# Designing a minibinder for a Mut7-C domain protein

The target is the ubiquitin Mut7-C domain-containing protein from a Deltaproteobacteria bacterium.

Target sequence: MGENKAPLRLILGGKLTTYHPDAKRGAVEVDLETPTRVDSLLKGLGIPVKEARVLMLNHKKAFLNSIVRPGDRLGIFPPELAFNLYVALELAHNDEECAGES

Starting binder sequence: SKMKRVLKKIMKFLIKMFMLVLESGADEKEVNELIKEAVNLIKNEPDSPEFGKRIISVANRAGRLLSGEGRREFKRTFRRLLRLIRRYERLQAQ

In silico complex, binder last:
């Protein structure tokens, strides 16, 4: 039956491109039938959780329990790329909320 | 503070732009260097009189790496970044 849902757009950073045949060319399309947890998606792709240092969903920080839906954009970045991105995400999100003064 | 809130939004828009560039298949090393430069500016030089100009330069160089799909969304995000930078510069002048 024809699918009427948009695919997930997936970016695999660094050496994580080895987990999908076309990933070196940028975002790859992955079919999702139902909303799926990030950790379940990683398992299905064969990506160890420890290699998925930074997760991004629709350009915002994501977590292992985040829900991915058809049409979403998901980025998964390994430790060697993730340091600068992690620091950028921290500067964008976190210390001001905890301090409550920004 | 209002300046810190604007600075946070500037980084959010830069992150969106970097991700669009990566989605287009750009060289990760080049994008990573731009991320590193943006982090350095926001973390270590937010009070520099050249801050706005240097952030715009980073965003422009990211745009030169973008190919194909995503140019429309990148351009929209860049226009919003420019408004944030003008607001930041006004706050710096006070």
């Amino acid at each position: 039956m024809g699918e009427n849902k948009a695919p997930l757009r997936l970016i695999l950073g660094g050496k994580l491109t080895t987990y999908h045949p076309d990933a070196k060319r940028g975002a790859v399309e992955v079919d999702l039938e139902t909303p799926t947890r990030v950790d379940s998606l990683l398992k299905g792709l064969g990506i160890p959780v420890k290699e998925a240092r930074v997760l991004m969903l629709n350009h915002k920080k994501a977590f292992l329990n985040s829900i991915v839906r058809p049409g979403d954009r998901l980025g998964i970045f390994p430790p060697e790329l993730a340091f600068n991105l992690y620091v950028a995400l921290e500067l964008a999100h976190n210390d001001e909320e905890c301090a409550g003064e920004s | 503070s209002k300046m810190k809130r604007v600075l946070k939004k500037i980084m959010k828009f830069l992150i969106k732009m970097f991700m669009l560039v990566l989605e287009s298949g750009a060289d990760e090393k080049e994008v990573n260097e731009l991320i590193k430069e943006a982090v350095n500016l926001i973390k270590n030089e937010p009070d520099s009189p050249e801050f706005g100009k240097r952030i715009i330069s980073v965003a422009n160089r990211a745009g030169r790496l973008l190919s194909g799909e995503g140019r429309r969304e990148f351009k929209r995000t860049f226009r919003r970044l420019l408004r944030l930078i003008r607001r930041y510069e006004r706050l710096q002048a006070q």

All structures and binding effects here are computed, and would need experiments to confirm them.

## Helix 1 and the acidic residues facing the target's strands

Binder L22 rests against target F77, while binder loop residue S67 has no stable contact. If the binder carried L22F and S67K, would its predicted binding get stronger?

Result: No, it is predicted to weaken sharply, and the starting design remains the incumbent, or best so far. No reliable binding position emerges, so contacts cannot show which mutation is responsible.

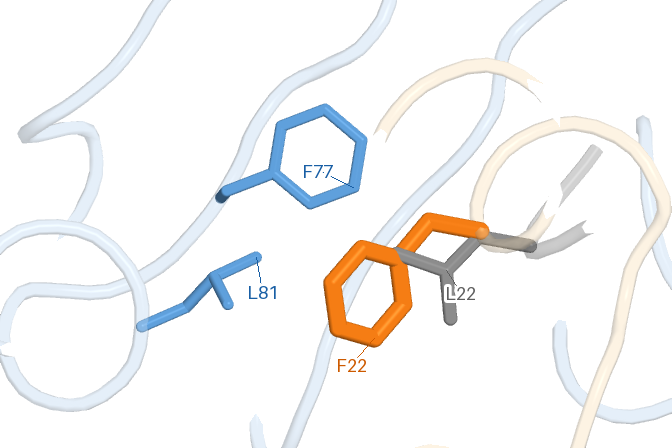
Binder L22F near target F77 and L81, with the old side chain gray, the new one orange and target residues blue. Throughout, dashed lines are the polar contacts of just the one model drawn; the description keeps to bonds found in a majority of the models.

Binder E69 and E73 form salt bridges with target R9 and R73, respectively. What would you expect from E69D and E73Q, together with L22S beside target F77?

Result: Much weaker predicted binding, with no dependable placement. Shortening one acid, neutralizing another and removing a hydrophobic side chain could each contribute.

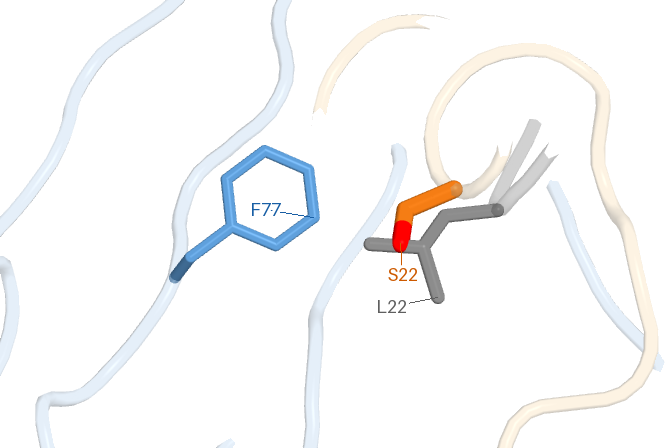
Binder L22S beside target F77.

Does replacing the same two salt-bridging glutamates through E69R and E73Y tend to improve or spoil binding?

Result: It spoils predicted binding badly, leaving the complex uncertain. The target's arginines lose two acidic partners and face an added positive charge, a plausible cause.

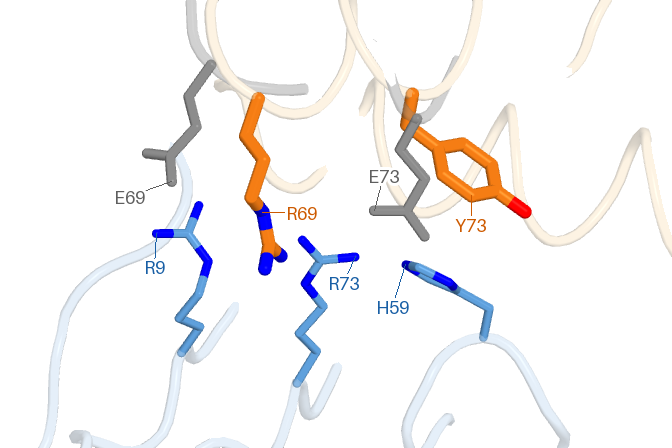
Binder E73Y and E69R, overlaid on the earlier design's pose, with target R9, H59 and R73.

Binder L20 touches target H59, binder K36 meets target N84, and binder I42 grazes target L91. Is binding preserved in the L20P, K36R, I42V variant?

Result: No, predicted binding is greatly reduced, and the binder cannot be placed reliably. Proline lacks the backbone hydrogen that a helix needs, making L20P the likeliest culprit, though it is not tested alone.

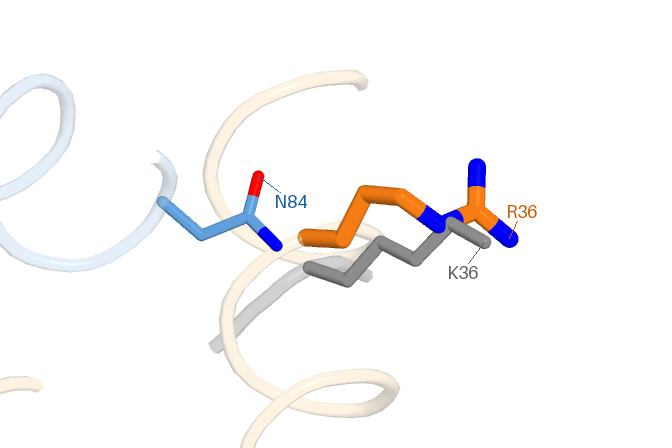
Binder K36R beside target N84.

## The contact face of helices 1 and 2

Binder L22 meets target F77, and binder I35 lies against target N84 and L85. Would L22A with I35H strengthen binding?

Result: No, it is predicted to weaken greatly, with no convincing bound arrangement. Alanine offers less nonpolar surface and histidine introduces a polar ring, so packing may suffer at both sites.

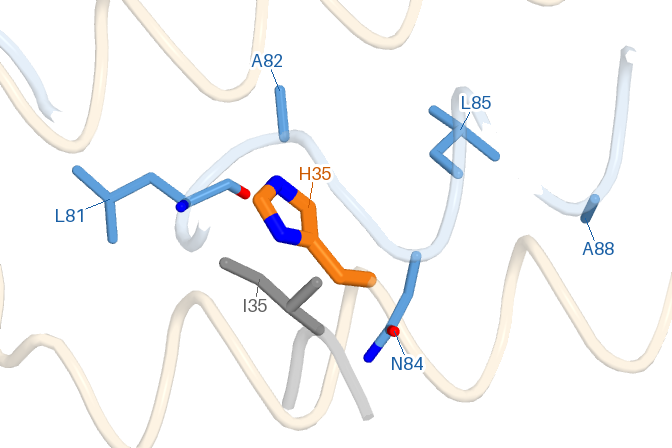
Binder I35H among target L81, N84, L85 and A88.

Binder K8 touches target A92. Binder E23 forms salt bridges with target R9 and R73, contacts target I11, and hydrogen-bonds to target H59 and, backbone to backbone, target A27. What would you expect K8Y and E23I to do?

Result: Weaken binding severely, according to the prediction, which gives no trustworthy complex. Isoleucine cannot replace glutamate's charge or side-chain hydrogen bonds, although K8Y may also matter.

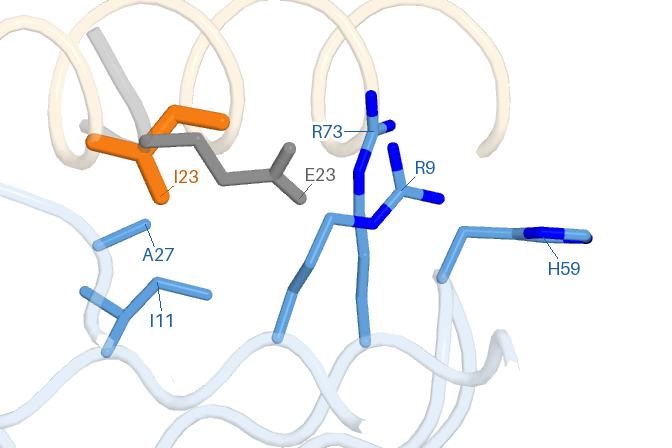
Binder E23I among target R9, I11, A27, H59 and R73.

## Helix 4 and the interface rim

Binder F78 and Q92, both on helix 4, make no lasting contact with the target. Do F78Y and Q92K tend to improve or spoil binding?

Result: They improve predicted binding, and this variant becomes the incumbent. Neither new residue engages the target, but binder K43 now meets target L91. The effect may be indirect, and the contacts do not reveal how it arises.

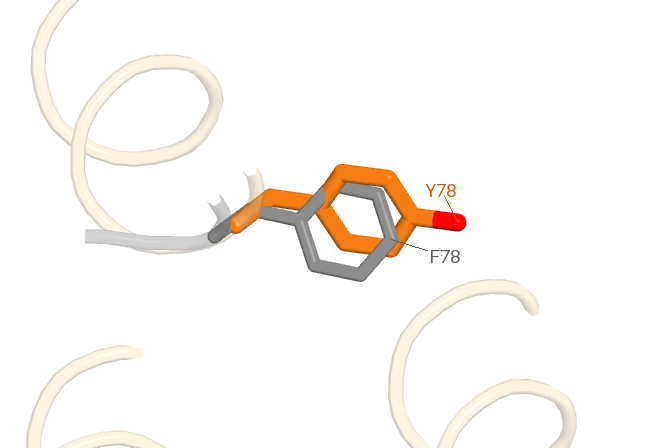
Binder F78Y, with no target residue near enough to draw.

Binder K43 leans on target L91, and binder E69 pairs with target R9. Is binding preserved in the K43R, E69W variant?

Result: Yes, predicted binding is essentially preserved, and the incumbent stays. Binder R43 only brushes target V87 and L91, while binder W69 lies against target R9. An aromatic ring can associate favorably with arginine, perhaps offsetting the lost salt bridge.

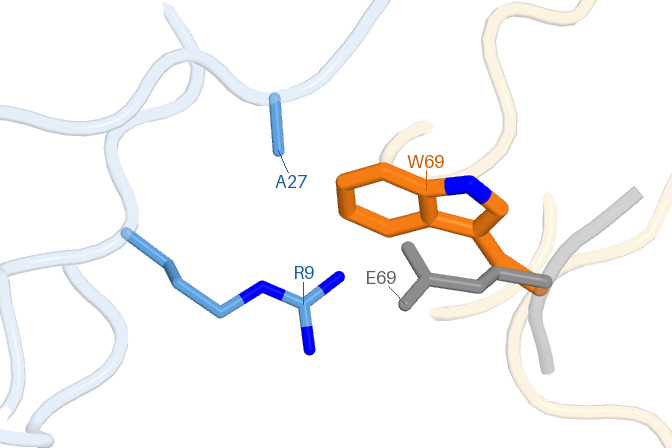
Binder E69W near target R9 and A27.

## Around the target's strands and glycine loop

Binder R5 has no regular target partner, binder E23 bridges target R9 and R73 amid its other contacts, and binder E69 also pairs with target R9. If the binder carried R5Y, E23L and E69D, would binding get stronger?

Result: No, it is predicted to weaken instead, and the binder shifts. Its L23 touches target I11 and H59 without polar bonds, its D69 switches to target R73, and its Y5 stays unengaged. Binder L22 gains target M56 and L81, but binder E73 loses its salt bridge, and binder K12 and M19 lose target A92 and F77, respectively. The new packing probably cannot repay the disrupted polar network.

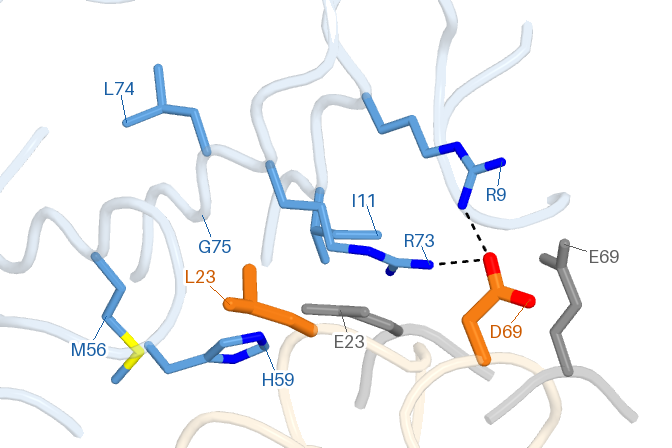
Binder E23L and E69D with target R9, I11, M56, H59 and R73.

Binder E28 touches target G13 and hydrogen-bonds to the backbone of target G14. What would you expect from E28I combined with E23Q, which neutralizes a partner of target R9 and R73?

Result: Far weaker predicted binding. Binder Q23 keeps target I11 and H59 but forms no salt bridges, and binder E73 loses its own. Binder I28 spreads across target G13, G14, F77, P78 and L81 without the hydrogen bond. Charge and hydrogen bonding seem to matter more here than added contact.

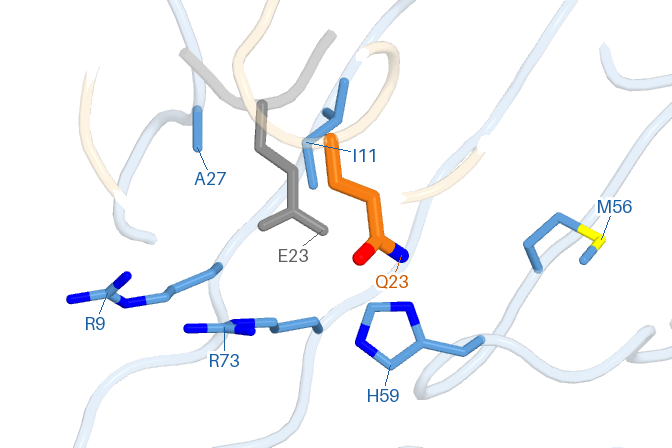
Binder E23Q among target R9, I11, A27, H59 and R73.

Binder M19 nestles among target M56, H59 and F77, while binder I35 meets target N84 and L85. Do M19A and I35E tend to improve or spoil binding?

Result: They spoil predicted binding severely, and no reliable complex forms. Alanine probably leaves a cavity, while glutamate brings a charge into a partly nonpolar patch.

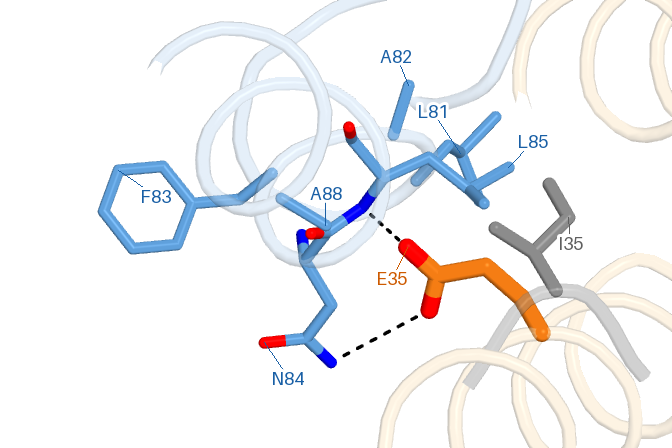
Binder I35E among target L81, F83, N84, L85 and A88.

## Helix 1 and the supporting scaffold

Binder L22 contacts target F77, while binder R76 on helix 4 has no stable target partner. Is binding preserved in the L22F, R76A variant?

Result: Preserved and improved, by prediction, making this the incumbent. Binder F22 keeps the contact with target F77, binder A76 makes none, and binder I35 loses target L85. Pairing aromatic rings may help, as may removing a positive charge. The earlier loss with L22F could therefore reflect S67K or the different background.

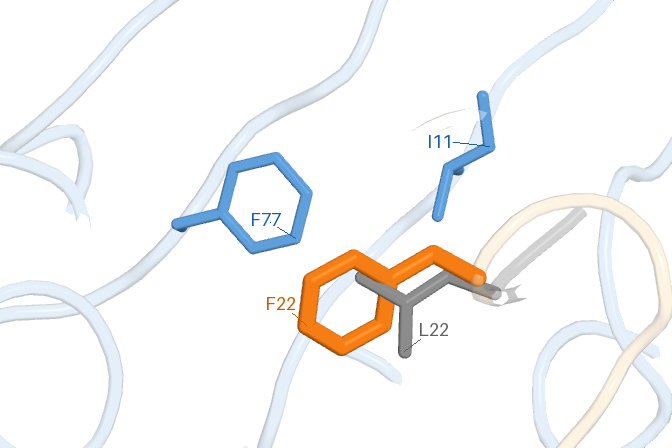
Binder L22F beside target I11 and F77.

Binder F13 on helix 1 and I85 on helix 4 both lack persistent target contacts. Would F13N with I85V make binding stronger?

Result: No, predicted binding stays about the same, and neither mutation is kept. The new residues also stay clear of the target, which may explain the tolerance.

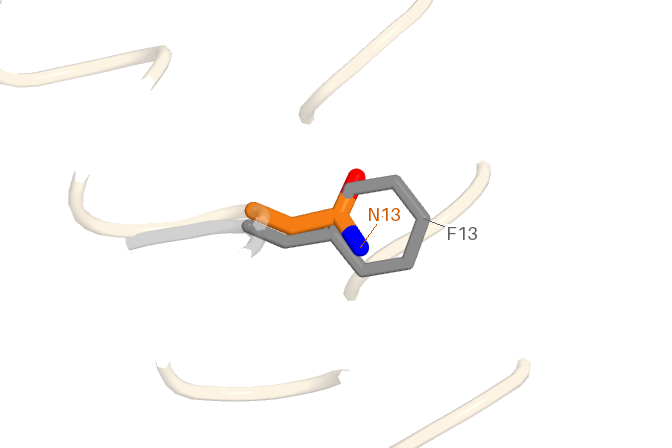
Binder F13N, with no target residue within drawing range.

Binder F22 meets target F77, whereas binder I56 on helix 3 and K75 on helix 4 have no regular target partners. What would you expect F22L, I56T and K75R to do, if anything?

Result: Weaken predicted binding. Binder L22 still reaches target F77, binder I35 regains target L85, and the other new residues remain unengaged. Losing the aromatic ring may cost something, or threonine may support the binder's fold less well.

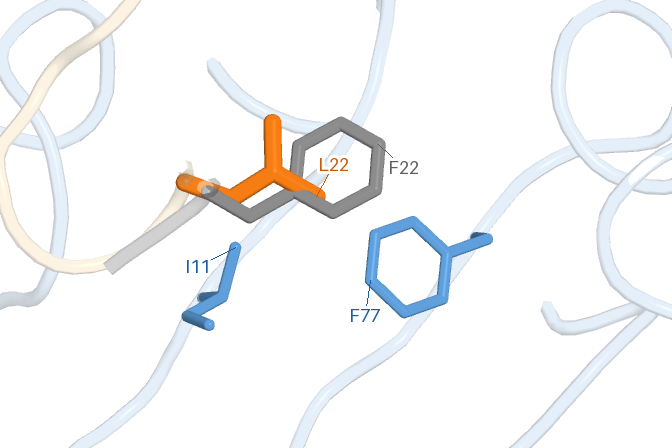
Binder F22L beside target I11 and F77.

Binder F13 and V21 on helix 1, and E33 on helix 2, hold no lasting target contacts. Do F13N, V21L and E33K tend to improve or spoil binding?

Result: They improve predicted binding, and all three enter the incumbent. None engages the target directly, but binder K8 gains contact with target H93. Since F13N changed little alongside I85V, V21L or E33K may be responsible, perhaps by adjusting how the helices sit.

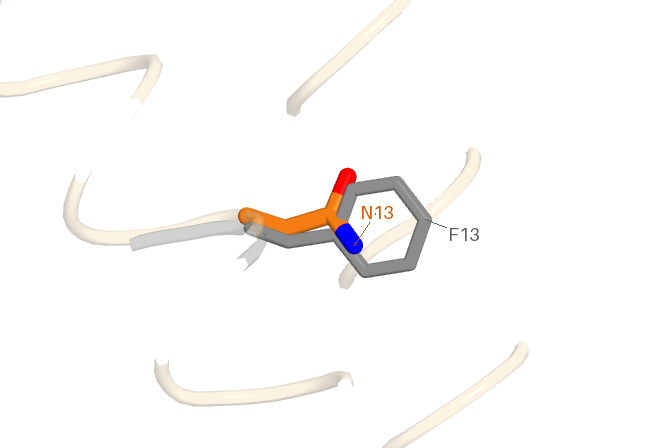
Binder F13N, with no target residue close enough to show.

Binder K12 rests on target A92, and binder K16 skims target H59. Is binding preserved in the K12R, K16R variant?

Result: Yes, essentially preserved in the prediction, so the incumbent stands. Binder R12 adds a hydrogen bond to the backbone of target A92. Binder R16 sits more firmly on target H59 but approaches the positive target R73, so repulsion may cancel the gains.

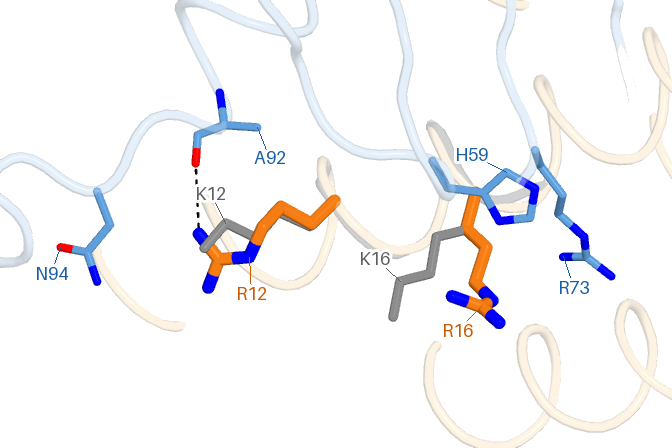
Binder K12R and K16R with target H59, R73, A92 and N94.

Binder F22 touches target F77, while binder Y78 lies away from the target. If F22L and Y78F restored both starting residues, would binding get stronger?

Result: No, it is predicted to weaken greatly. Binder L22 retains target F77, binder F78 stays remote, and binder E23 and I35 even gain contact with target A27 and L85, respectively. The contacts do not explain the loss, though it suggests that at least one of the replaced residues is valuable.

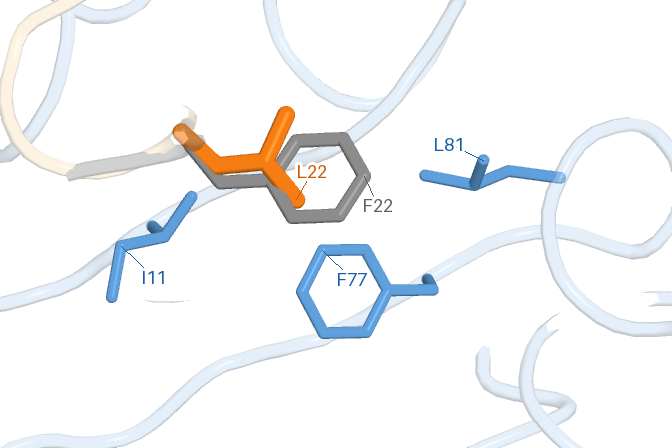
Binder F22L near target I11, F77 and L81.

## Helix 2 and the ends of helix 1

Binder K4 has no stable target contact. Binder E28 touches target G13 and L81 and hydrogen-bonds to the backbone of target G14, while binder I35 meets target N84. What would you expect from K4R, E28L and I35K?

Result: Much weaker predicted binding, with no credible placement. Leucine cannot keep the hydrogen bond, and lysine, like histidine and glutamate before it, may be too polar for binder position 35.

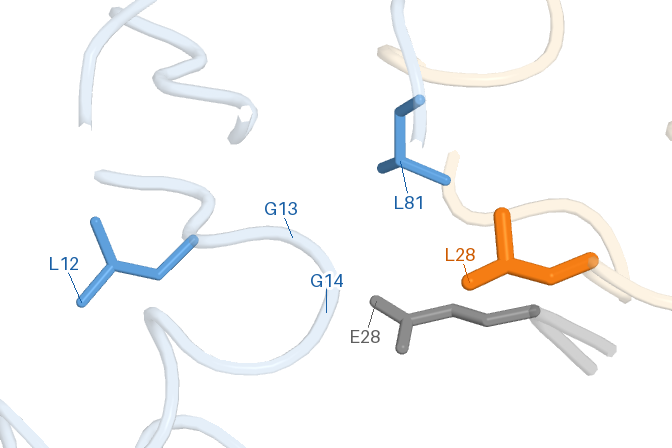
Binder E28L near target L12, G13, G14 and L81.

Binder L7 on helix 1 has no regular target partner, while binder F22 lies against target F77. Do L7A and F22L tend to improve or spoil binding?

Result: They spoil predicted binding badly, and the incumbent stays. Binder A7 remains unengaged, and binder L22 keeps target F77. Binder E23 gains contact with target A27, but binder K8 and L20 lose target H93 and H59, respectively. Smaller side chains at both ends may seat helix 1 less securely.

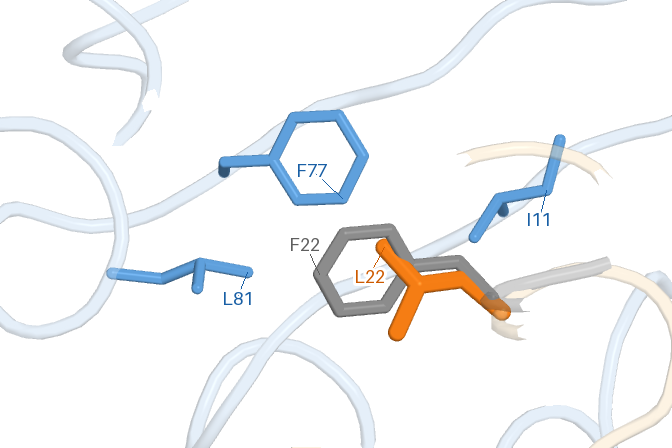
Binder F22L with target I11, F77 and L81.

## The whole interface

The best design carries F13N, V21L, L22F, E33K, R76A, F78Y and Q92K. It is predicted to bind far better than the starting design, with a confidently modelled interface.

Its sequence: SKMKRVLKKIMKNLIKMFMLLFESGADEKEVNKLIKEAVNLIKNEPDSPEFGKRIISVANRAGRLLSGEGRREFKATYRRLLRLIRRYERLKAQ

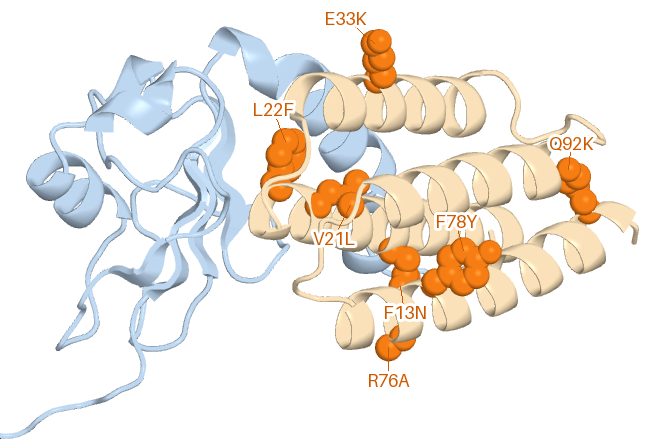
The final complex, with the target pale blue, the binder pale orange and side chains that differ from the start as orange spheres.

The predictions favor a hydrophobic face on binder helices 1 and 2. Binder M11, I15 and V39 cover the target helix around A88 and L91, while binder M19 fits among target M56, H59, F77 and L85. Phenylalanine appears preferable at binder position 22, against target F77, since every return to leucine loses ground. Binder position 35 seems to need a nonpolar side chain such as isoleucine. These preferences are inferences, because no mutation is tested alone and some positions are never varied.

Around that face, the predictions favor well-placed polar groups. Binder E23 pairs with target R73 and hydrogen-bonds to target H59, binder E73 also pairs with target R73, and binder E28 and N32 hydrogen-bond to target G14 and N84, respectively. Binder E69 meets target R9, though tryptophan appears tolerable there. At the rim, binder K8, K12 and K43 contact the target between L91 and N94, and the lysine-to-arginine swaps tried there bring no clear gain.

The predictions argue against removing the acids at binder positions 23, 28 and 73, putting polar residues at 35, shrinking 19 or 22, or placing proline in helix 1. They also favor attention to the supporting scaffold, where most of the retained mutations lie.